# Substitutions in a minibinder against a mycobacterial regulator of polyketide synthase expression

Target sequence: MLGKAYGPDRLHDLVHPGIVGLIEQRRDDLLRTLETYLANGGDVRRTSEELFLHRSTLYYRLEKLTEAVGGDLSDGETRFELMLSLRLARLAGLYHPDSTDV

Starting binder, 91 residues: SEEERELRRIARFLRNLDEEEAMRIARALLRYLEKIEARLRRRREREGLRESEARGAFRFALREIREVFRGMPPEAQERFDEFERRRLEEQ

Modelled complex:
């Protein structure tokens, strides 16, 4: 896999700096929330239901995500950039959303 | 695979865009690639990242983002092709 060939630190440059920060802080809760939010096209109700979160918890996490990425998560172009950034992070081996243990 | 499911969701999203929306997304993607390029250049200048390593990382991003552009209108695909060609020919 290309991610392993280039090492994690070199591949961080492919990823939005805010997302790199979340990965380094091990905020898997926020990263999973962001992935689900983006996969649902920004639909808060579907996202809270899929994650089994109370809406207030989801709004709190979305506020933290907005702070981390420095952008408006309701903006379609922003969401698309973040979706691609997360995709690159996963393909590069920097982030594994479905891995709970090995 | 999860990556294939994600790409199908992206393709579905792109098919529902009108041409103006699609071109806005295409330009955003090219700007994203430019941001990656700038970050890789800074790493070369400040942290000793080798040119071959920076080029390999950038080609990885190009390949993955090309898959997204395949779901876009022909004009957007032509812009990506020119963007990619210009950068690969500079090597």
């Amino acid at each position: 896999m290309l991610g392993k060939a280039y090492g994690p630190d070199r591949l961080h440059d492919l990823v939005h700096p805010g997302i790199v920060g979340l990965i380094e802080q091990r905020r898997d809760d926020l990263l999973r929330t962001l992935e689900t939010y983006l996969a649902n096209g920004g639909d808060v109700r579907r996202t809270s239901e899929e994650l089994f979160l109370h809406r207030s918890t989801l709004y709190y996490r979305l506020e933290k995500l907005t702070e981390a990425v420095g952008g408006d998560l309701s903006d379609g172009e922003t969401r698309f950039e973040l979706m691609l950034s997360l995709r690159l992070a996963r393909l590069a081996g920097l982030y594994h959303p479905d891995s709970t243990d090995v | 695979s999860e990556e294939e499911r994600e790409l199908r969701r992206i393709a579905r999203f792109l098919r529902n865009l009108d041409e103006e929306e699609a071109m806005r997304i295409a330009r955003a993607l090219l700007r994203y690639l430019e941001k990656i390029e700038a970050r890789l250049r800074r790493r070369r200048e400040r942290e000793g990242l080798r040119e071959s390593e920076a080029r390999g990382a950038f080609r990885f991003a190009l390949r993955e983002i090309r898959e997204v552009f395949r779901g876009m209108p022909p004009e957007a695909q032509e812009r990506f092709d020119e963007f990619e060609r210009r950068r690969l020919e500079e090597q």

The target is a regulator of polyketide synthase expression from Mycobacteriaceae, possibly a single domain of it. The site is mostly helical. Its nonpolar surface includes Leu14, Phe80, Met83, Leu84, Leu88 and Leu91, bordered by charged residues such as Arg10, Asp13, Glu77, Glu81, Arg87 and Arg90. The binder meets it with three helices and a loop.

All structures and binding effects here, however plausible, are computed and not measured. Each trial is compared with the parent sequence, the best design up to that point.

## Binder helix 3 and the start of helix 1

Trial 1 makes I25V/G56A/F60I. Binder Ile25 rests on target Glu77 and Phe80, Gly56 grazes target Tyr6, and Phe60 covers target Leu14, Leu91 and Ala92. The variant is predicted to bind much worse and has no reliable pose. Shrinking two nonpolar side chains may leave gaps, although the methyl added at position 56 could also contribute.

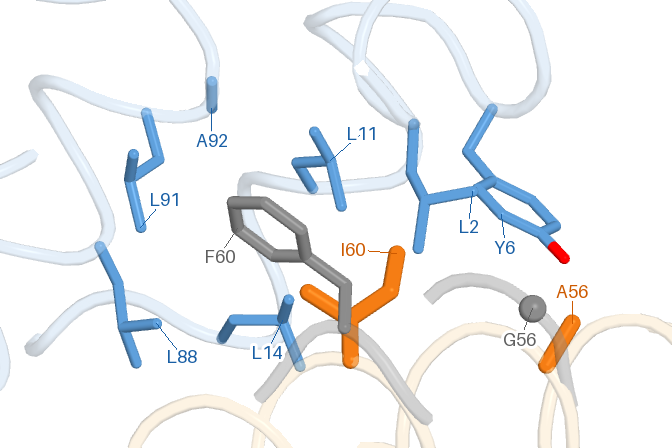
F60I and G56A near target Tyr6, Leu14, Leu91 and Ala92, with old side chains gray, new ones orange and target residues blue. Each close-up shows one of several predicted models, with close polar atoms joined by dashes; a bond that most other predictions lack is treated as absent in the text.

In trial 2, E53D/R63F shortens binder Glu53, which forms a salt bridge with target Arg10, and replaces Arg63, which has no lasting contact. The pair is predicted to destabilize the complex severely, leaving the pose uncertain. Aspartate keeps the charge but may lack the reach, and the phenylalanine's share is unknown.

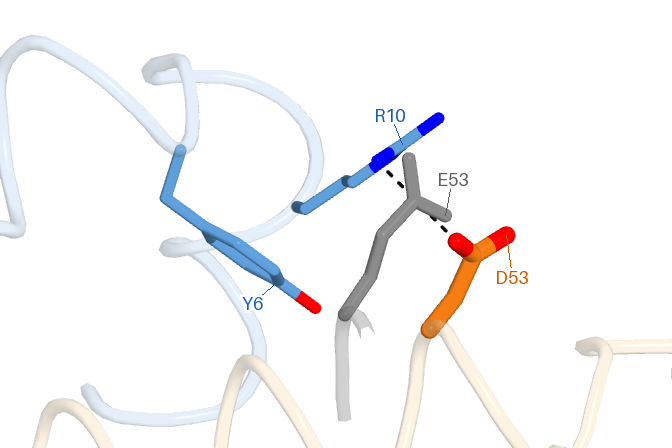
E53D with target Tyr6 and Arg10.

Trial 3 tests L7I/R9H in helix 1, where binder Leu7 brushes target Arg87 and Arg9 brushes target Ala39. The change is predicted to be very harmful. The binder adopts a different pose, with His9 hydrogen-bonded to and lying against target Arg87, and Ile7 just reaching target Leu91. The slight original contacts do not explain so large an effect.

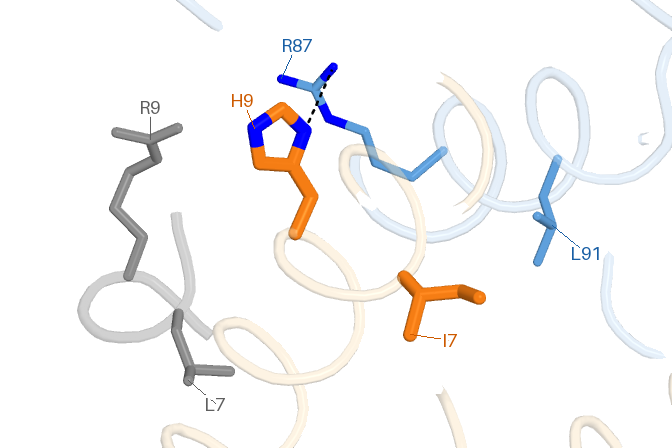
R9H and L7I near target Arg87 and Leu91, with the old binder laid onto the new pose.

## Around target Arg10, Asp13 and Leu14

Trial 4, L40T/E53Q, alters binder Leu40, which lies against target Asp13, and Glu53, the partner of target Arg10. This design is predicted to bind far worse, and its placement is unresolved. Glutamine keeps glutamate's length without its charge, while threonine offers less packing surface than leucine, so either could be responsible.

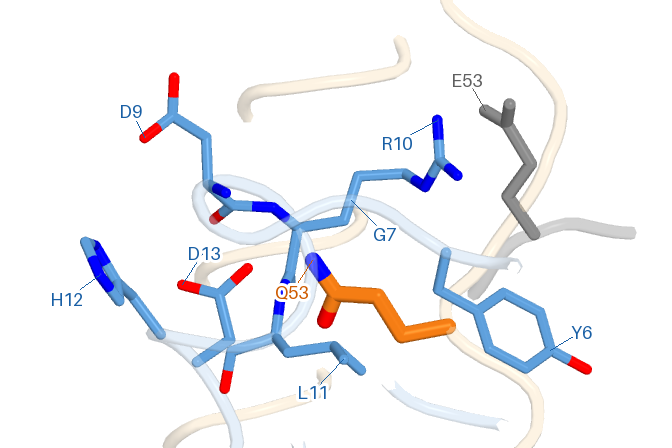
E53Q near target Arg10 and Asp13, with the variant laid onto the earlier design's pose.

Trial 5 combines A61L/R63F. Binder Ala61 lightly touches target Leu14 and Leu88, and Arg63 has no regular partner. The substitutions are predicted to be strongly harmful, and no dependable pose emerges. Leucine may crowd a tight space, but R63F, shared with trial 2, is also suspect.

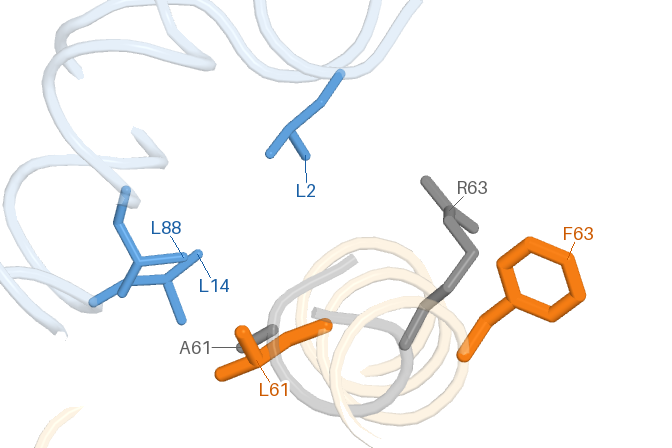
A61L and R63F with target Leu2, Leu14 and Leu88.

In trial 6, R43Y/E53A removes two charges. Binder Arg43 pairs with target Asp13 and hydrogen-bonds to the backbone of target Asp9, while Glu53 pairs with target Arg10. The complex is predicted to be greatly destabilized, with no settled arrangement. Neither replacement can form a salt bridge, which probably weakens this charged edge.

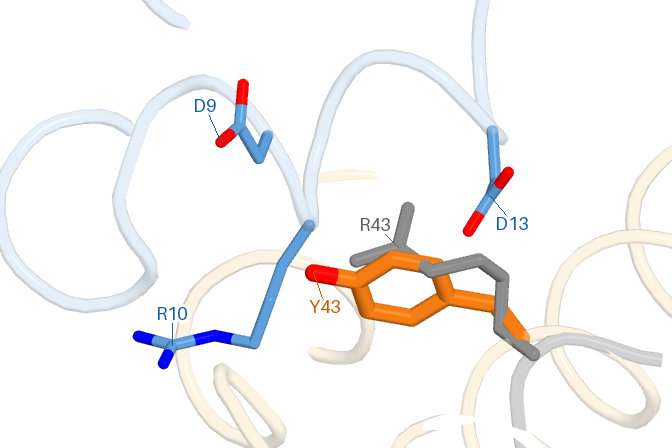
R43Y near target Asp9, Arg10 and Asp13, with the variant laid onto the earlier design's pose.

Trial 7 introduces I10M/I36A. Binder Ile10 sits on target Phe80 and Met83, and Ile36 on target Leu14. The variant is predicted to bind much worse and cannot be placed reliably. Methionine remains large and nonpolar, whereas alanine may leave target Leu14 poorly covered.

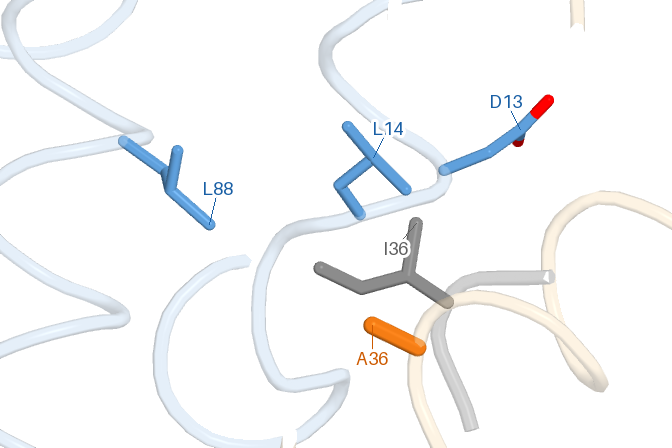
I36A with target Asp13, Leu14 and Leu88.

Trial 8 makes K35V/I36T/E53N. Binder Lys35 and Glu53 form salt bridges with target Glu81 and Arg10, respectively, and Ile36 meets target Leu14. Together the substitutions are predicted to be highly harmful, again without a trustworthy pose. Lost charges and a smaller, more polar neighbor for target Leu14 are all plausible causes.

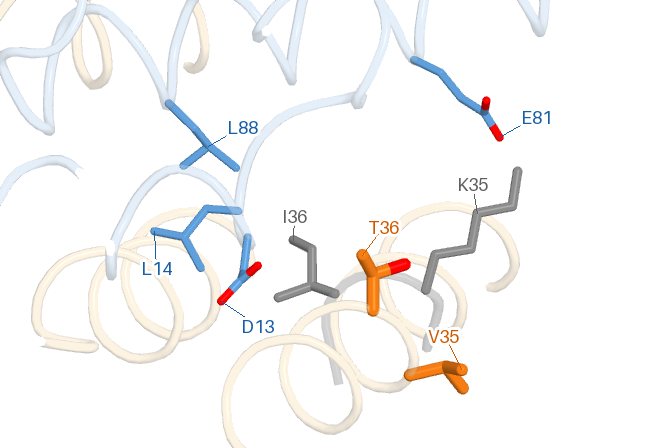
I36T and K35V near target Leu14 and Glu81, with the variant laid onto the earlier design's pose.

## Binder helix 2 and the following loop

Trial 9 tests E6L/Y32P/L49M. Binder Glu6 pairs with target Arg87 and Arg90, and Leu49 leans on target Arg10. Binder Tyr32 lies on target Ser85 and Leu88 and hydrogen-bonds to Ser85 and the Leu14 backbone. The set is predicted to destabilize the complex sharply, and the pose is undetermined. Proline is a likely culprit, since it removes the ring and hydroxyl and tends to break helices.

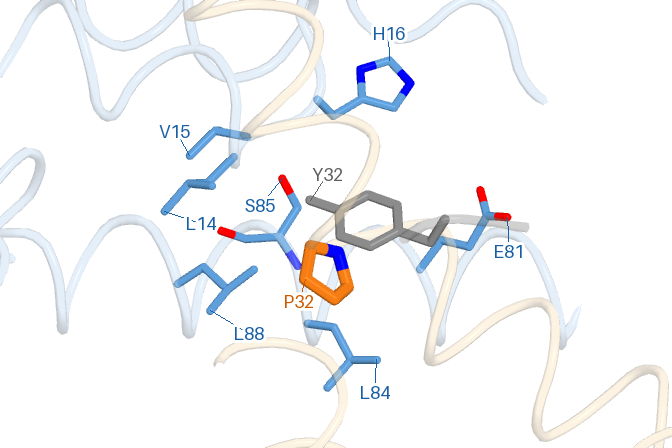
Y32P near target Leu14, Ser85 and Leu88, with the variant laid onto the earlier design's pose.

Trial 10 is E2D/A28N/L29N. Binder Glu2 has no consistent contact, Ala28 touches target Glu77, and Leu29 rests on target Phe80 and Leu84. This variant is predicted to bind far worse, with no credible placement. Burying asparagine's polar amide against that nonpolar patch is probably costly.

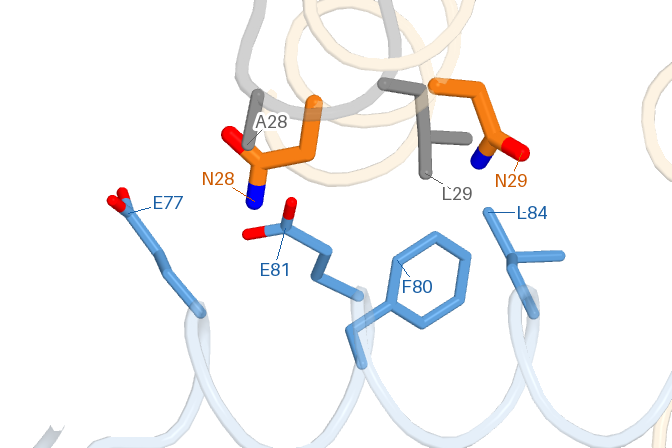
L29N and A28N with target Glu77, Phe80, Glu81 and Leu84.

In trial 11, L29W/R43K changes binder Leu29, on target Phe80 and Leu84, and Arg43, which engages target Asp13 and the Asp9 backbone. The pair is predicted to be harmful. Trp29 keeps leucine's partners and hydrogen-bonds to the target Phe80 backbone, while Lys43 keeps the salt bridge but loses the backbone bond. Binder Tyr32 gains a bond to the target His16 backbone, but in helix 1, Glu3 leaves target Arg87 and Leu91, and Ile10 leaves target Met83. The bulky indole may shift the helices, though lysine could share the cost.

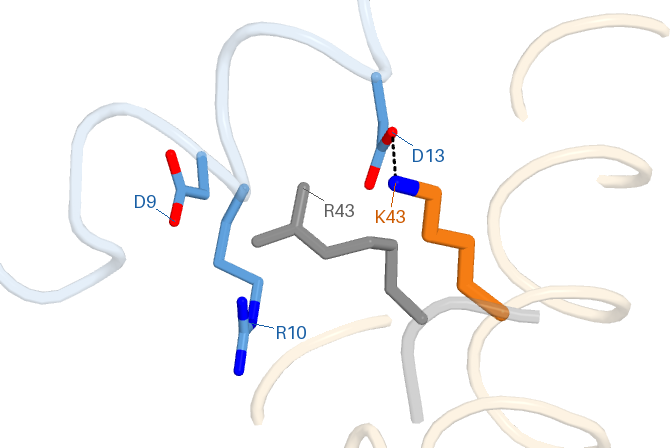
R43K with target Asp9, Arg10 and Asp13.

Trial 12 makes L29M/L49M, replacing the binder leucines that lie on target Phe80 and Leu84 and on target Arg10, respectively. The variant is predicted to bind better and becomes the parent sequence. Both methionines keep the same partners, and binder Glu6 stops packing against target Arg87. The contacts do not explain the gain, although a flexible, unbranched side chain may fit more closely at either position.

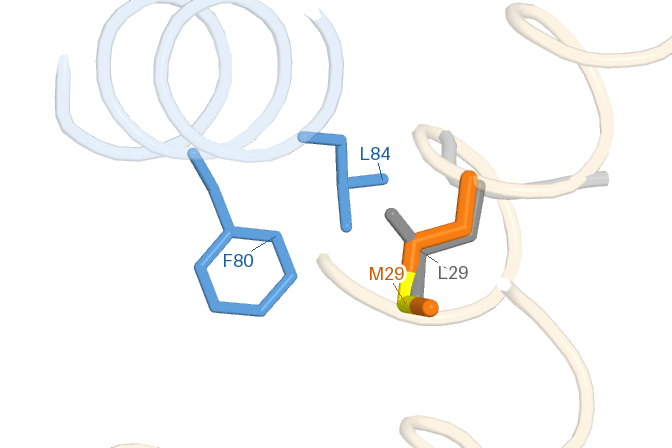
L29M with target Phe80 and Leu84.

Trial 13 introduces Y32Q/I65M. Binder Tyr32 now lies along target Glu81 and Ser85, still bonded to Ser85 and the Leu14 backbone, and Ile65 skims target Leu88. The substitutions are predicted to be very harmful and yield no reliable pose. Glutamine can form hydrogen bonds but probably lacks the reach and flat surface of tyrosine. The effect of Met65 is not isolated.

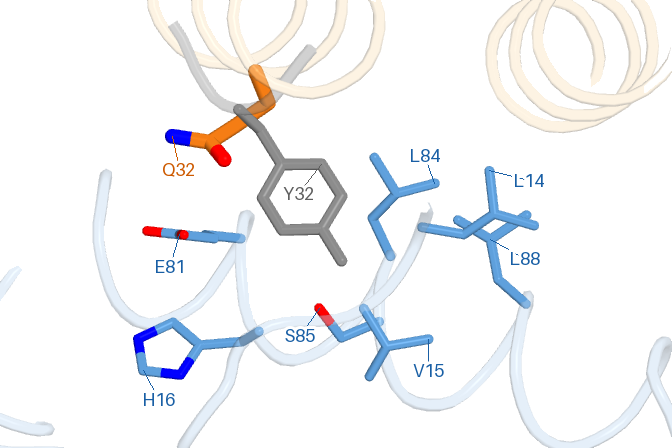
Y32Q with target Leu14, His16, Glu81, Ser85 and Leu88.

Trial 14 tests R43L/E53Y. In this parent sequence, binder Arg43 pairs with target Asp13, while Glu53 rests against target Ala5. The change is predicted to destabilize the complex greatly, leaving the binder's position unclear. As in trial 6, removing both charges may cost the binder its match to target Asp13 and Arg10.

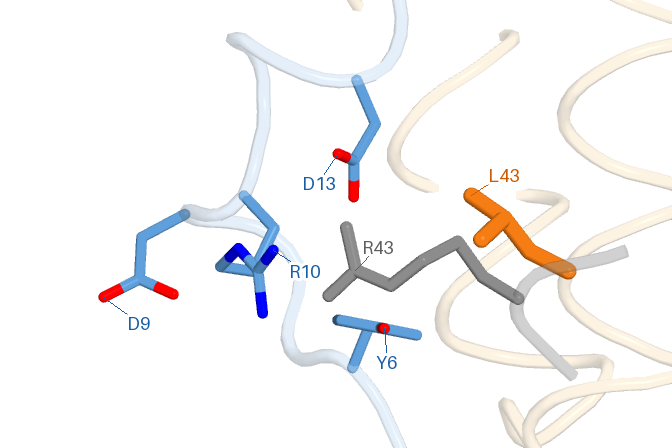
R43L with target Tyr6, Asp9, Arg10 and Asp13.

## The face and flanks of binder helices 1 and 2

Trial 15 combines E6Q/I10M/F13Y. Binder Glu6 forms salt bridges with target Arg87 and Arg90, Ile10 touches target Phe80 and Met83, and Phe13 meets target Phe80. The set is predicted to stabilize the complex and is carried into the parent sequence.

Binder Gln6 gives up the salt bridges, hydrogen-bonds to target Glu35 and lies against Arg87. Met10 extends its packing to target Leu84, and Tyr13 stays on target Phe80. Binder Glu2 and Glu3 now touch target Arg90, Tyr32 bonds to the target His16 backbone, and Lys35 loses target Glu81. Fuller nonpolar packing and an amide suited to an acidic neighbor may both help, but no single substitution can be credited. Because I10M is tolerated here, I36A is the likelier problem in trial 7.

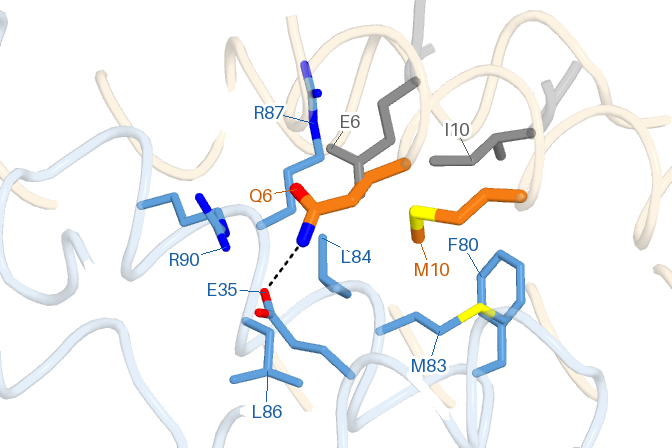
I10M and E6Q with target Glu35, Phe80, Met83, Leu84, Arg87 and Arg90.

Trial 16 makes Y32V/A57L. Binder Tyr32 spans target Glu81, Leu84, Ser85 and Leu88 and hydrogen-bonds to Ser85 and the Leu14 and His16 backbones. Binder Ala57 only grazes target Tyr6, Arg10, Leu11 and Leu14. The variant is predicted to bind much worse. Val32 retains only target Glu81, while Leu57 presses against target Tyr6, Arg10 and Leu14. Binder Lys35 regains target Glu81, but Gln6 loses target Glu35 and Met10 loses target Leu84. The new contacts apparently cannot replace the tyrosine network, and Leu57 may itself crowd the site.

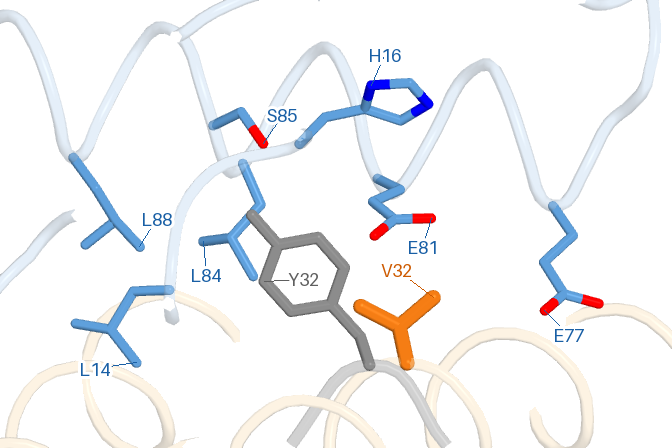
Y32V with target Leu14, His16, Glu81, Leu84, Ser85 and Leu88.

In trial 17, N16S/A38G changes binder Asn16 and Ala38, neither in sustained contact with the target. The pair is predicted to be harmless, with essentially no change, and the parent sequence is retained. Ser16 and Gly38 also stay clear of the target, which probably explains the tolerance.

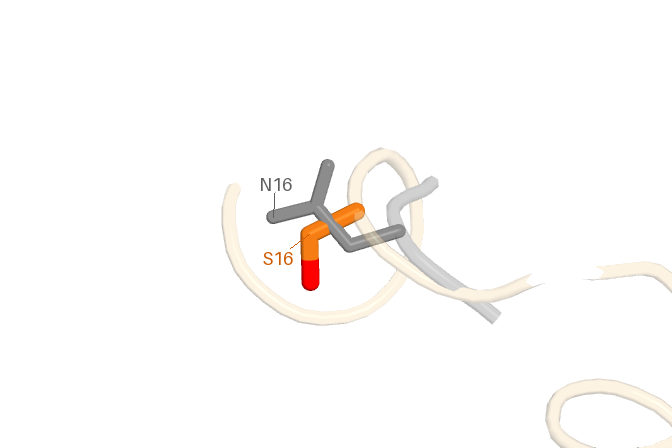
N16S, with no target residue close enough to be drawn.

## The whole interface

The best design comes from trial 15 and carries E6Q/I10M/F13Y/L29M/L49M. It is predicted to bind far better than the starting binder, and its interface is modelled with confidence.

Final sequence: SEEERQLRRMARYLRNLDEEEAMRIARAMLRYLEKIEARLRRRREREGMRESEARGAFRFALREIREVFRGMPPEAQERFDEFERRRLEEQ

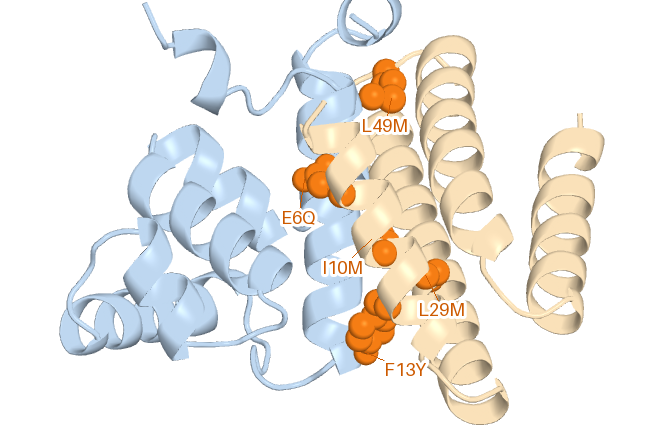
The final complex, with the target pale blue, the binder pale orange and side chains that differ from the start shown as orange spheres.

The predictions favor flexible nonpolar side chains over target Phe80, Met83 and Leu84, supplied by binder Met10 and Met29 beside an aromatic residue at position 13. They favor tyrosine at binder position 32, whose ring packs while its hydroxyl can bridge target Ser85 and the backbone around Leu14 and His16. Binder Ile36 and Phe60 provide substantial nonpolar cover for target Leu14.

At the rim, the preferred designs keep binder Arg43 opposite target Asp13, and Glu53 and Met49 near target Arg10. A neutral amide suits binder position 6, near target Glu35 and Arg87.

The predictions argue against replacing binder Tyr32, shrinking positions 36 or 60, placing asparagine or tryptophan at 29, and shortening or neutralizing Glu53. Extra bulk at 57 or 61, phenylalanine at 63 and the L7I/R9H pair also warrant caution. Every trial combines substitutions, so these position-specific preferences remain inferences.